# Substitutions in a minibinder against a rhodanese domain-containing protein

The target is a rhodanese domain-containing protein from Betaproteobacteria.

Target sequence: MQRAFRTLVALVVGTTLLSTALAGDKPQTPGQLAGGEVISVERGQALVAEGQAVFVDTRNPLNFGKGHVPGAMALAYREKSAYADDFDAGLDQFALERLPGDKQAPLVFYSDGPTGWKSYKAAVLAIRAGYARVYYMRGGWAQWEAAGLPVER

Starting binder sequence: MEEELKKYLSKMEKADLDDLKGQEIYVENRALAIRVLLEALAKGGSKEIDKLEERFVKIVLKKDKILNEQDQ

This is the structural model for those sequences.
């Protein structure tokens, strides 16, 4: 009984550690976002506390379930395009229509961290769709968690 | 309990992780399988439950890795 329980817990923890060990040679995302703003996790936390921004978690549903920014909506980005500023969005899947209909709503996009292109690409698509207040929290979940900021599950 | 768990495991195995819907199916059934496994083991388990747990672990080791690599 306890052996099987430890196996299940170790599996959940082990998949998290395996994820960090398999980080690829992806280039870092741009440090600036044309038509939007790159923000720190500390500024992101201030926005959570104010309750005015819609946080968009672009990670896969498994990582969202392990922990996410309080109140964040799950809107995964399926990435097949190149890790480049001129990416071909036609290769990707992202349900822009599920974003708030109010184009003036402040949106904060995040993913795993500075090599997580999903949220950069999602932010670019939101800007192209006419969203006026787009923030890209470039440090992502990795920096949020390392800073000990609040977690929702 | 055993039949329910077999259903969840089959859905996890068949889920297409290249598609967002497939990822949602996988994650949903993974959580359901964990709930049933924990409940069954708390009730003392069985040889069949042990076999299903081993099957579950193999699926998760493979597919959690695929999802984590996609999020990098």
């Amino acid at each position: 009984m306890q052996r099987a329980f430890r196996t299940l817990v170790a599996l959940v923890v082990g998949t998290t550690l395996l994820s960090t060990a398999l980080a690829g040679d992806k280039p870092q995302t741009p440090g600036q976002l044309a038509g939007g703003e790159v923000i720190s996790v500390e500024r992101g936390q201030a926005l959570v506390a104010e309750g005015q921004a819609v946080f968009v978690d672009t990670r896969n549903p498994l990582n969202f379930g392990k922990g996410h920014v309080p109140g964040a909506m799950a809107l995964a980005y399926r990435e097949k395009s190149a890790y480049a500023d001129d990416f071909d969005a036609g290769l990707d899947q992202f349900a822009l229509e599920r974003l708030p209909g109010d184009k003036q709503a402040p949106l904060v996009f995040y993913s795993d961290g500075p090599t997580g292109w999903k949220s950069y690409k999602a932010a670019v698509l939101a800007i192209r769709a006419g969203y006026a207040r787009v923030y890209y929290m470039r440090g992502g979940w990795a920096q949020w968690e390392a800073a000990g900021l609040p977690v929702e599950r | 309990m055993e039949e329910e768990l077999k259903k969840y495991l089959s859905k996890m195995e068949k889920a297409d992780l290249d598609d967002l819907k497939g990822q949602e199916i996988y994650v949903e059934n993974r959580a359901l399988a964990i709930r049933v496994l924990l409940e069954a083991l708390a009730k003392g388990g069985s040889k069949e439950i042990d076999k299903l747990e081993e099957r579950f672990v193999k699926i998760v080791l493979k597919k959690d890795k695929i999802l984590n690599e996609q999020d990098q």

All structures and binding outcomes described here are computed predictions, not measurements.

## The surface around target P61 and L62

L67Q, applied to the starting binder, is predicted to yield a far looser binder. L67, in binder helix 3, packs against target N60 and L62 and hydrogen-bonds to N60 through its backbone. The glutamine variant cannot be placed reliably on the target, which suggests that this site needs a nonpolar side chain.

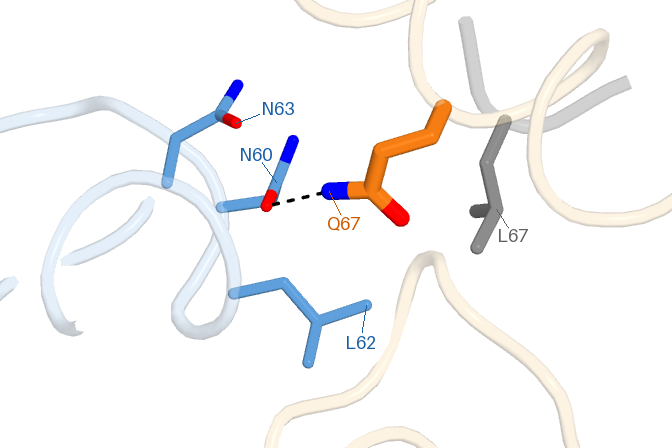
L67Q is shown beside target N60, L62 and N63, with the old side chain in gray, the new one in orange and target residues in blue. In every panel, a dashed line is a polar contact in that particular model; the text counts only contacts that most of the models share.

The sequence containing L67E is also predicted to bind far more loosely than the starting design, again without a dependable binding position. A carboxylate is costly to remove from water and is probably a poor partner for target L62.

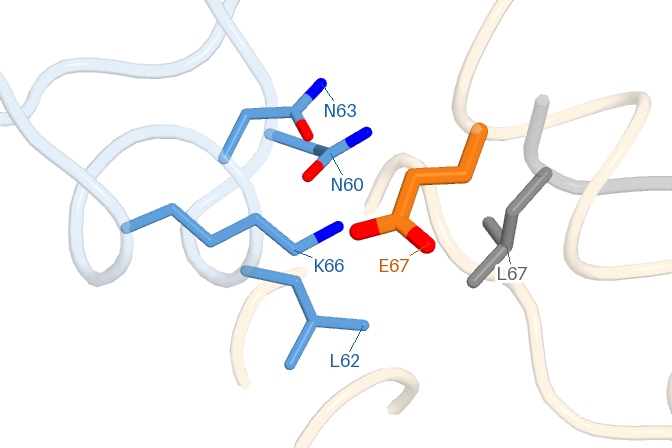
L67E is shown with target N60, L62, N63 and K66.

A check of R30E points to much weaker predicted binding. R30, in binder helix 2, lies against target L62, while the variant has no credible docked structure. The shorter glutamate may fail to cover the leucine, or the charge reversal may be responsible. The starting design remains the current lead.

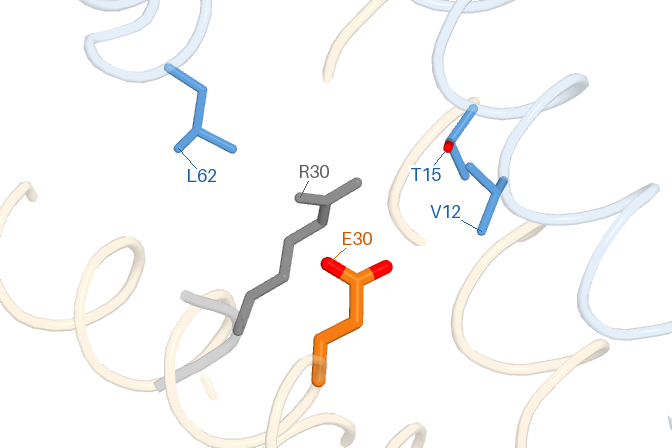
R30E is shown with target V12, T15 and L62.

Modelled on the current lead, N68D looks like an upgrade. Both side chains, in binder helix 3, only graze target T15, N60, N63 and K66, and binder D18 loses its salt bridge to target R78. These contacts do not explain the gain, although a negative charge may suit the nearby K66. N68D is carried forward.

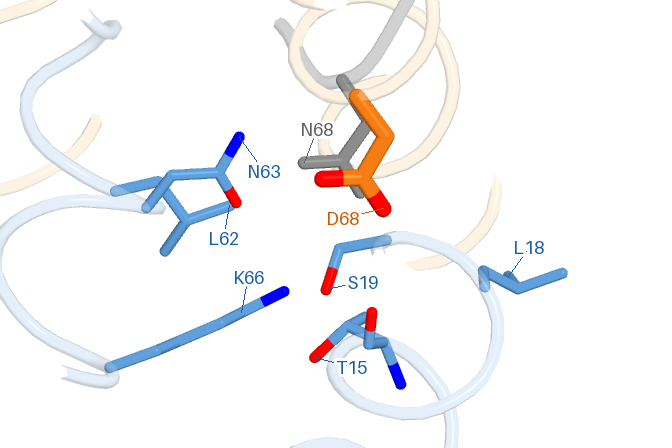
N68D is shown with target T15, L18, S19, L62, N63 and K66.

Introduced into the current lead, V27A/A42K produces a predicted gain in binding. In binder helix 2, A27 keeps the valine's packing on target P61 and L62, and K42 brushes target M1, where alanine had no stable contact. Binder E24 now meets target P61, and binder D64 forms a salt bridge with target K66, although binder R30 also nears that like charge. Neither substitution can be credited alone, and both are kept.

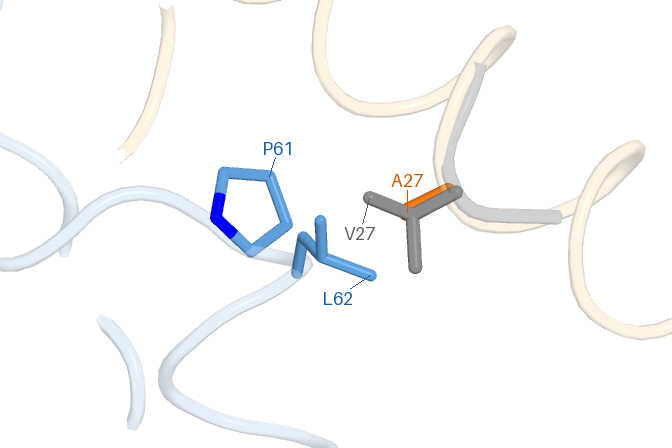
V27A is shown with target P61 and L62.

Q23F, applied to this lead, is expected to yield a far looser binder. Q23, in binder helix 2, rests on target P61, whereas the variant finds no well-defined position. Aromatic rings often pack well on proline, but this one may be too bulky for the space.

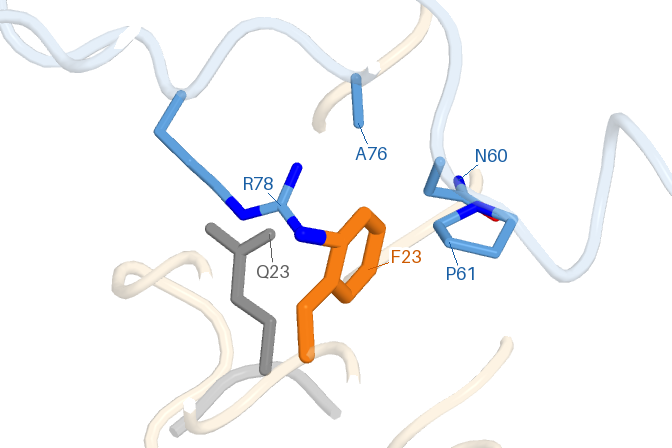
Q23F is shown with target N60, P61, A76 and R78.

## The target loops around R78 and T115

The sequence containing Q72W is predicted to bind far more loosely than the current lead. The binder's C-terminal Q72 hydrogen-bonds through its backbone to target T115 and G116. W72 instead packs on target K26, D112 and T115 and makes a backbone hydrogen bond to K26. Binder D18 and D50 gain salt bridges to target R78 and R3, but binder D64 and D68 lose their bonds to target K66 and N63. The large ring appears to displace polar contacts worth more than those it brings.

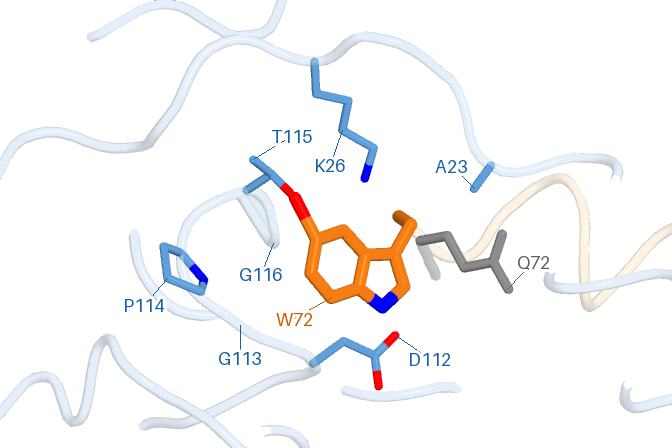
Q72W is shown with target A23, K26 and D112 through G116.

A check of L20D points to much weaker predicted binding. L20, in binder helix 2, packs on target A76 and R78, while aspartate only skims target R78 and Q93. No salt bridge forms, so the site seems to reward nonpolar packing more than an opposite charge.

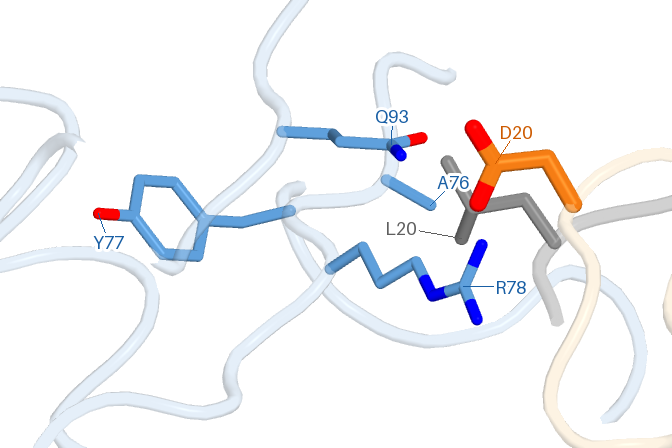
L20D is shown with target A76, Y77, R78 and Q93.

Modelled on the current lead, R30D/Q72W looks like a severe downgrade. No reliable complex emerges to preserve binder R30's packing on target L62 or binder Q72's bonds to target T115 and G116. Aspartate would remove a like charge near target K66, but any benefit is hidden. Q72W is already very unfavorable alone, so the share of R30D is unknown.

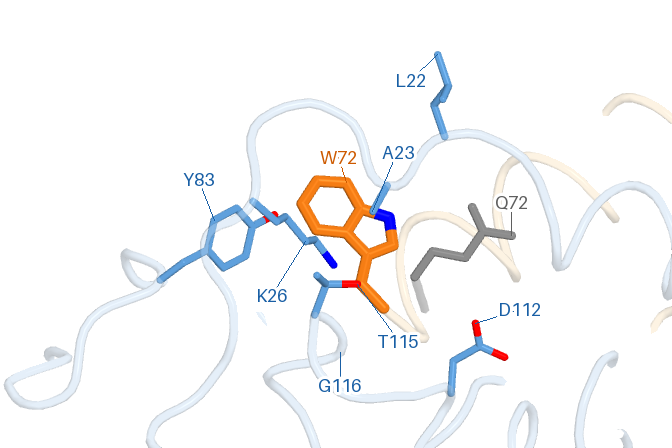
Q72W is shown with target L22, A23, K26, Y83, D112, T115 and G116, with the variant laid onto the earlier design's pose.

## The target's N-terminal segment and the polar patch at N63

Introduced into the current lead, V60L produces a large predicted loss in binding. V60, in binder helix 3, packs on target L11, but the longer leucine holds no lasting contact. Binder A27 also leaves target L62, and the bridge from binder D64 to target K66 breaks, while new contacts appear at target R78 and Q93. This pattern suggests that the binder shifts away from its favored fit.

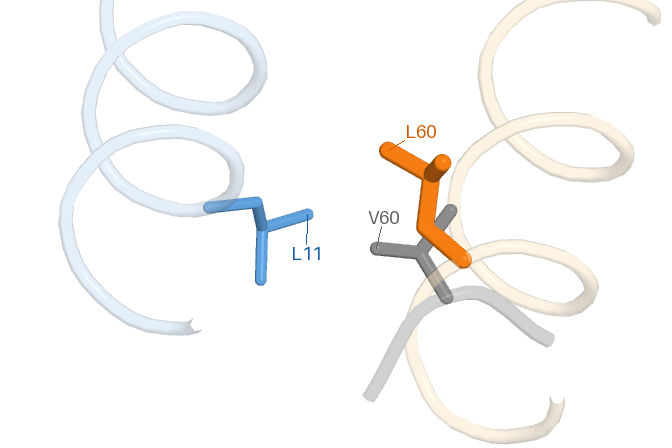
V60L is shown with target L11.

D64E/D71V, applied to the current lead, is predicted to yield a far looser binder, with no trustworthy placement. Both positions lie in binder helix 3. D64 packs on target L62 and pairs with K66, while D71 packs on target R59 and N60, hydrogen-bonds to N60 and N63, and pairs with K118. Valine cannot supply those polar bonds, making it the likelier cause, but neither substitution is tested alone.

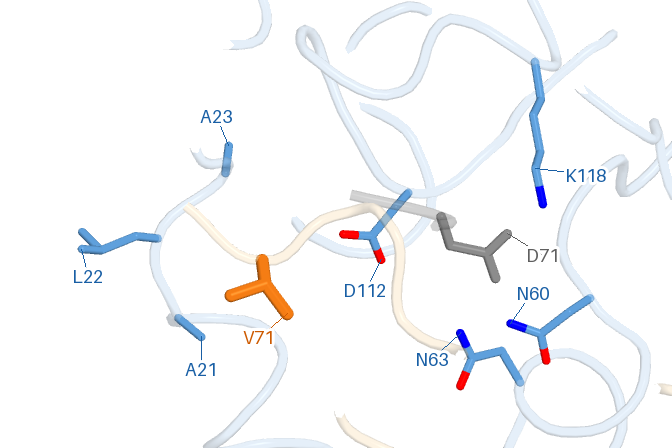
D71V is shown with target A21, L22, A23, N60, N63, D112 and K118, with the variant laid onto the earlier design's pose.

The sequence containing D68A is predicted to bind more loosely. In the current lead, binder D68 hydrogen-bonds to target N63, whereas alanine only packs on target S19. Binder E24 and A27 also lose packing on target P61 and L62, respectively, despite new bonds elsewhere to target R78 and Q93. Aspartate outperforms both alanine and asparagine here, suggesting that the carboxylate itself matters.

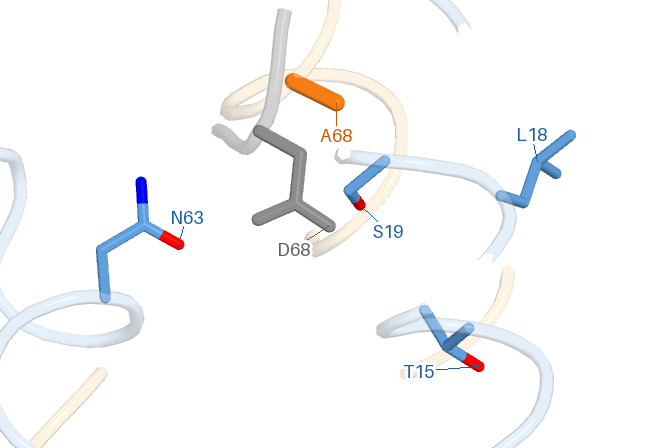
D68A is shown with target T15, L18, S19 and N63.

A check of L41Y points to essentially unchanged predicted binding. In binder helix 2, leucine packs on target A4 and tyrosine on target M1. One peripheral contact apparently replaces another, and the current lead keeps L41.

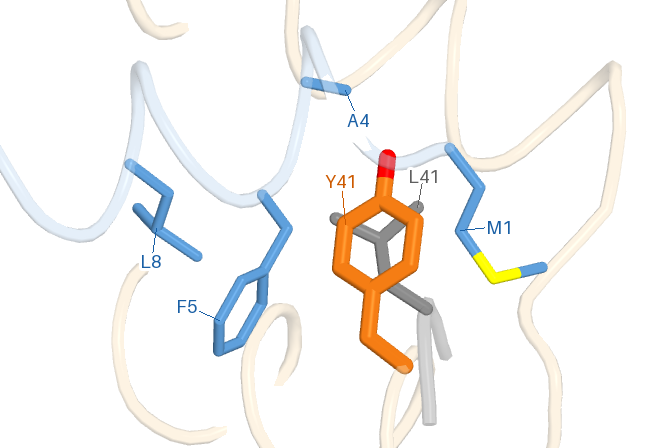
L41Y is shown with target M1, A4, F5 and L8.

## The binder's C-terminus and the contacts at target L62

Modelled on the current lead, Q72R looks like an upgrade. Arginine retains the backbone hydrogen bonds to target T115 and G116, and adds packing on target A23 and a salt bridge to D112. Its flexible chain seems to reach new partners without displacing the terminus as tryptophan does. Q72R is carried forward.

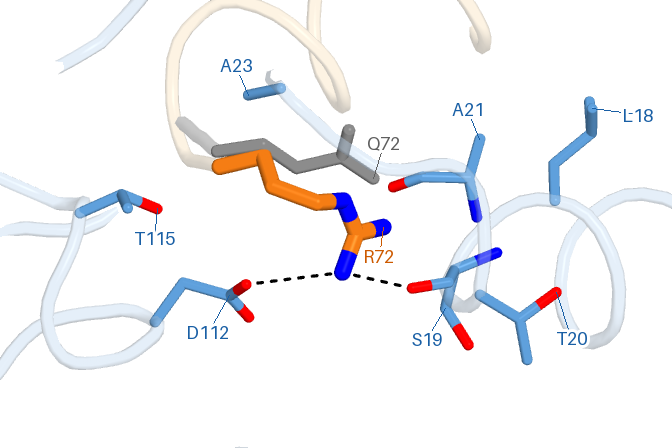
Q72R is shown with target L18 through A21, A23, D112 and T115.

Introduced into the current lead, L5I/A27V produces no net change in predicted binding. Position 5, in binder helix 1, has no persistent target contact with either residue, and V27 packs on target P61 and L62 as alanine does. Binder D64 gains packing on target L62 and binder R30 moves away from target K66, while binder R72 loses target A23. Position 27 appears to accept either small residue, and neither substitution is kept.

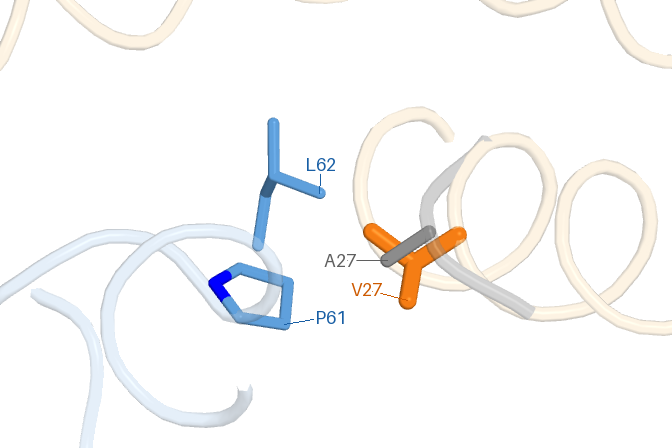
A27V is shown with target P61 and L62.

L67I, applied to the current lead, is predicted to yield a tighter binder. Isoleucine preserves the packing on target N60 and L62, though not the backbone hydrogen bond to N60. Binder Q23 and D18 gain packing on target N60 and K80, respectively, while binder E53 leaves target A4 and binder D71 loses a hydrogen bond to target N60. Unlike glutamine and glutamate, isoleucine keeps the site nonpolar, and its branching may improve the fit. L67I is carried forward.

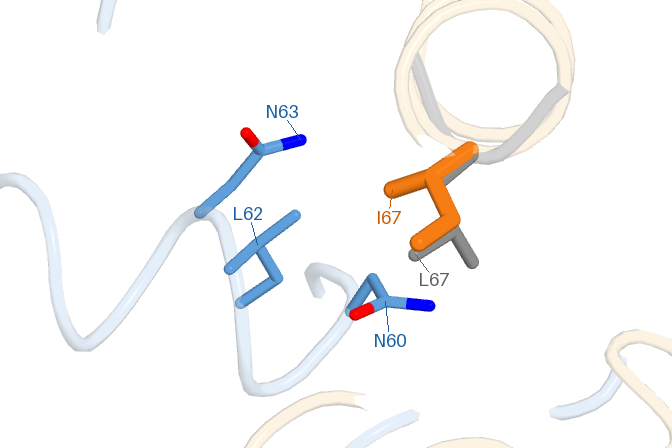
L67I is shown with target N60, L62 and N63.

The sequence containing R72Y is predicted to bind far more loosely. In the current lead, binder R72 packs on target T20 and A23 and keeps its backbone bonds to T115 and G116. The tyrosine variant cannot be positioned with confidence. Together with Q72W, this suggests that rigid aromatic rings suit the terminus poorly.

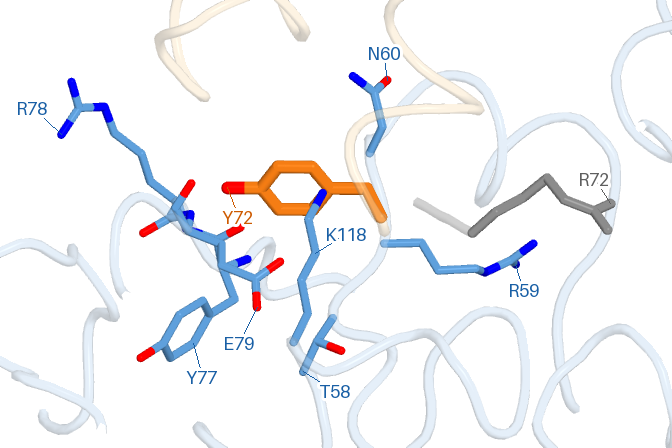
R72Y is shown with target T58, R59, N60, Y77, R78, E79 and K118, with the variant laid onto the earlier design's pose.

## The resulting interface

The best design carries V27A/A42K/L67I/N68D/Q72R. It is predicted to bind far better than the starting design, with a confidently modelled interface.

Final binder sequence: MEEELKKYLSKMEKADLDDLKGQEIYAENRALAIRVLLEALKKGGSKEIDKLEERFVKIVLKKDKIIDEQDR

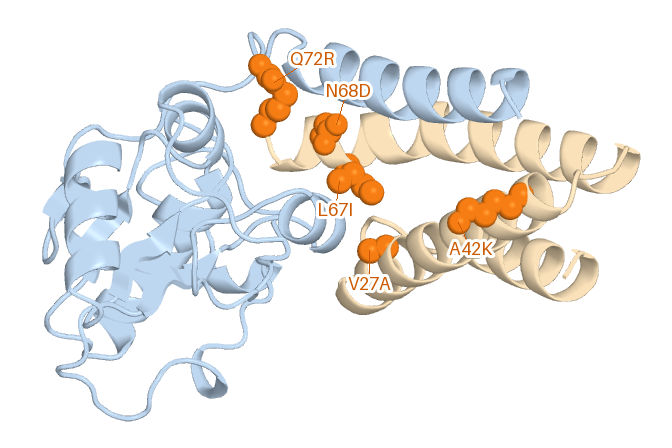
The final complex is shown with the target in pale blue, the binder in pale orange and side chains that differ from the start as orange spheres.

The predictions favor close packing on target N60, P61 and L62, supplied by an aliphatic residue at binder position 67, preferably isoleucine, along with Q23, a small residue at 27 and R30. Leucine at binder position 20 covers target A76 and R78, while position 41 accepts leucine or tyrosine.

Beside this packing, the favored design places binder D64, D68 and D71 against target K66, N63 and K118, respectively, although only position 68 is tested alone. Arginine is preferred at binder position 72, with its backbone bonded to target T115 and G116. Its salt bridge to target D112 is absent from the final model and may be dispensable.

On the binder, the predictions argue against polar residues at 67, acidic residues at 20 or 30, aromatic rings at 23 or 72, leucine at 60 and alanine at 68. New contacts around target R78 and Q93 do not appear to compensate for losing those around L62, N63 and K66.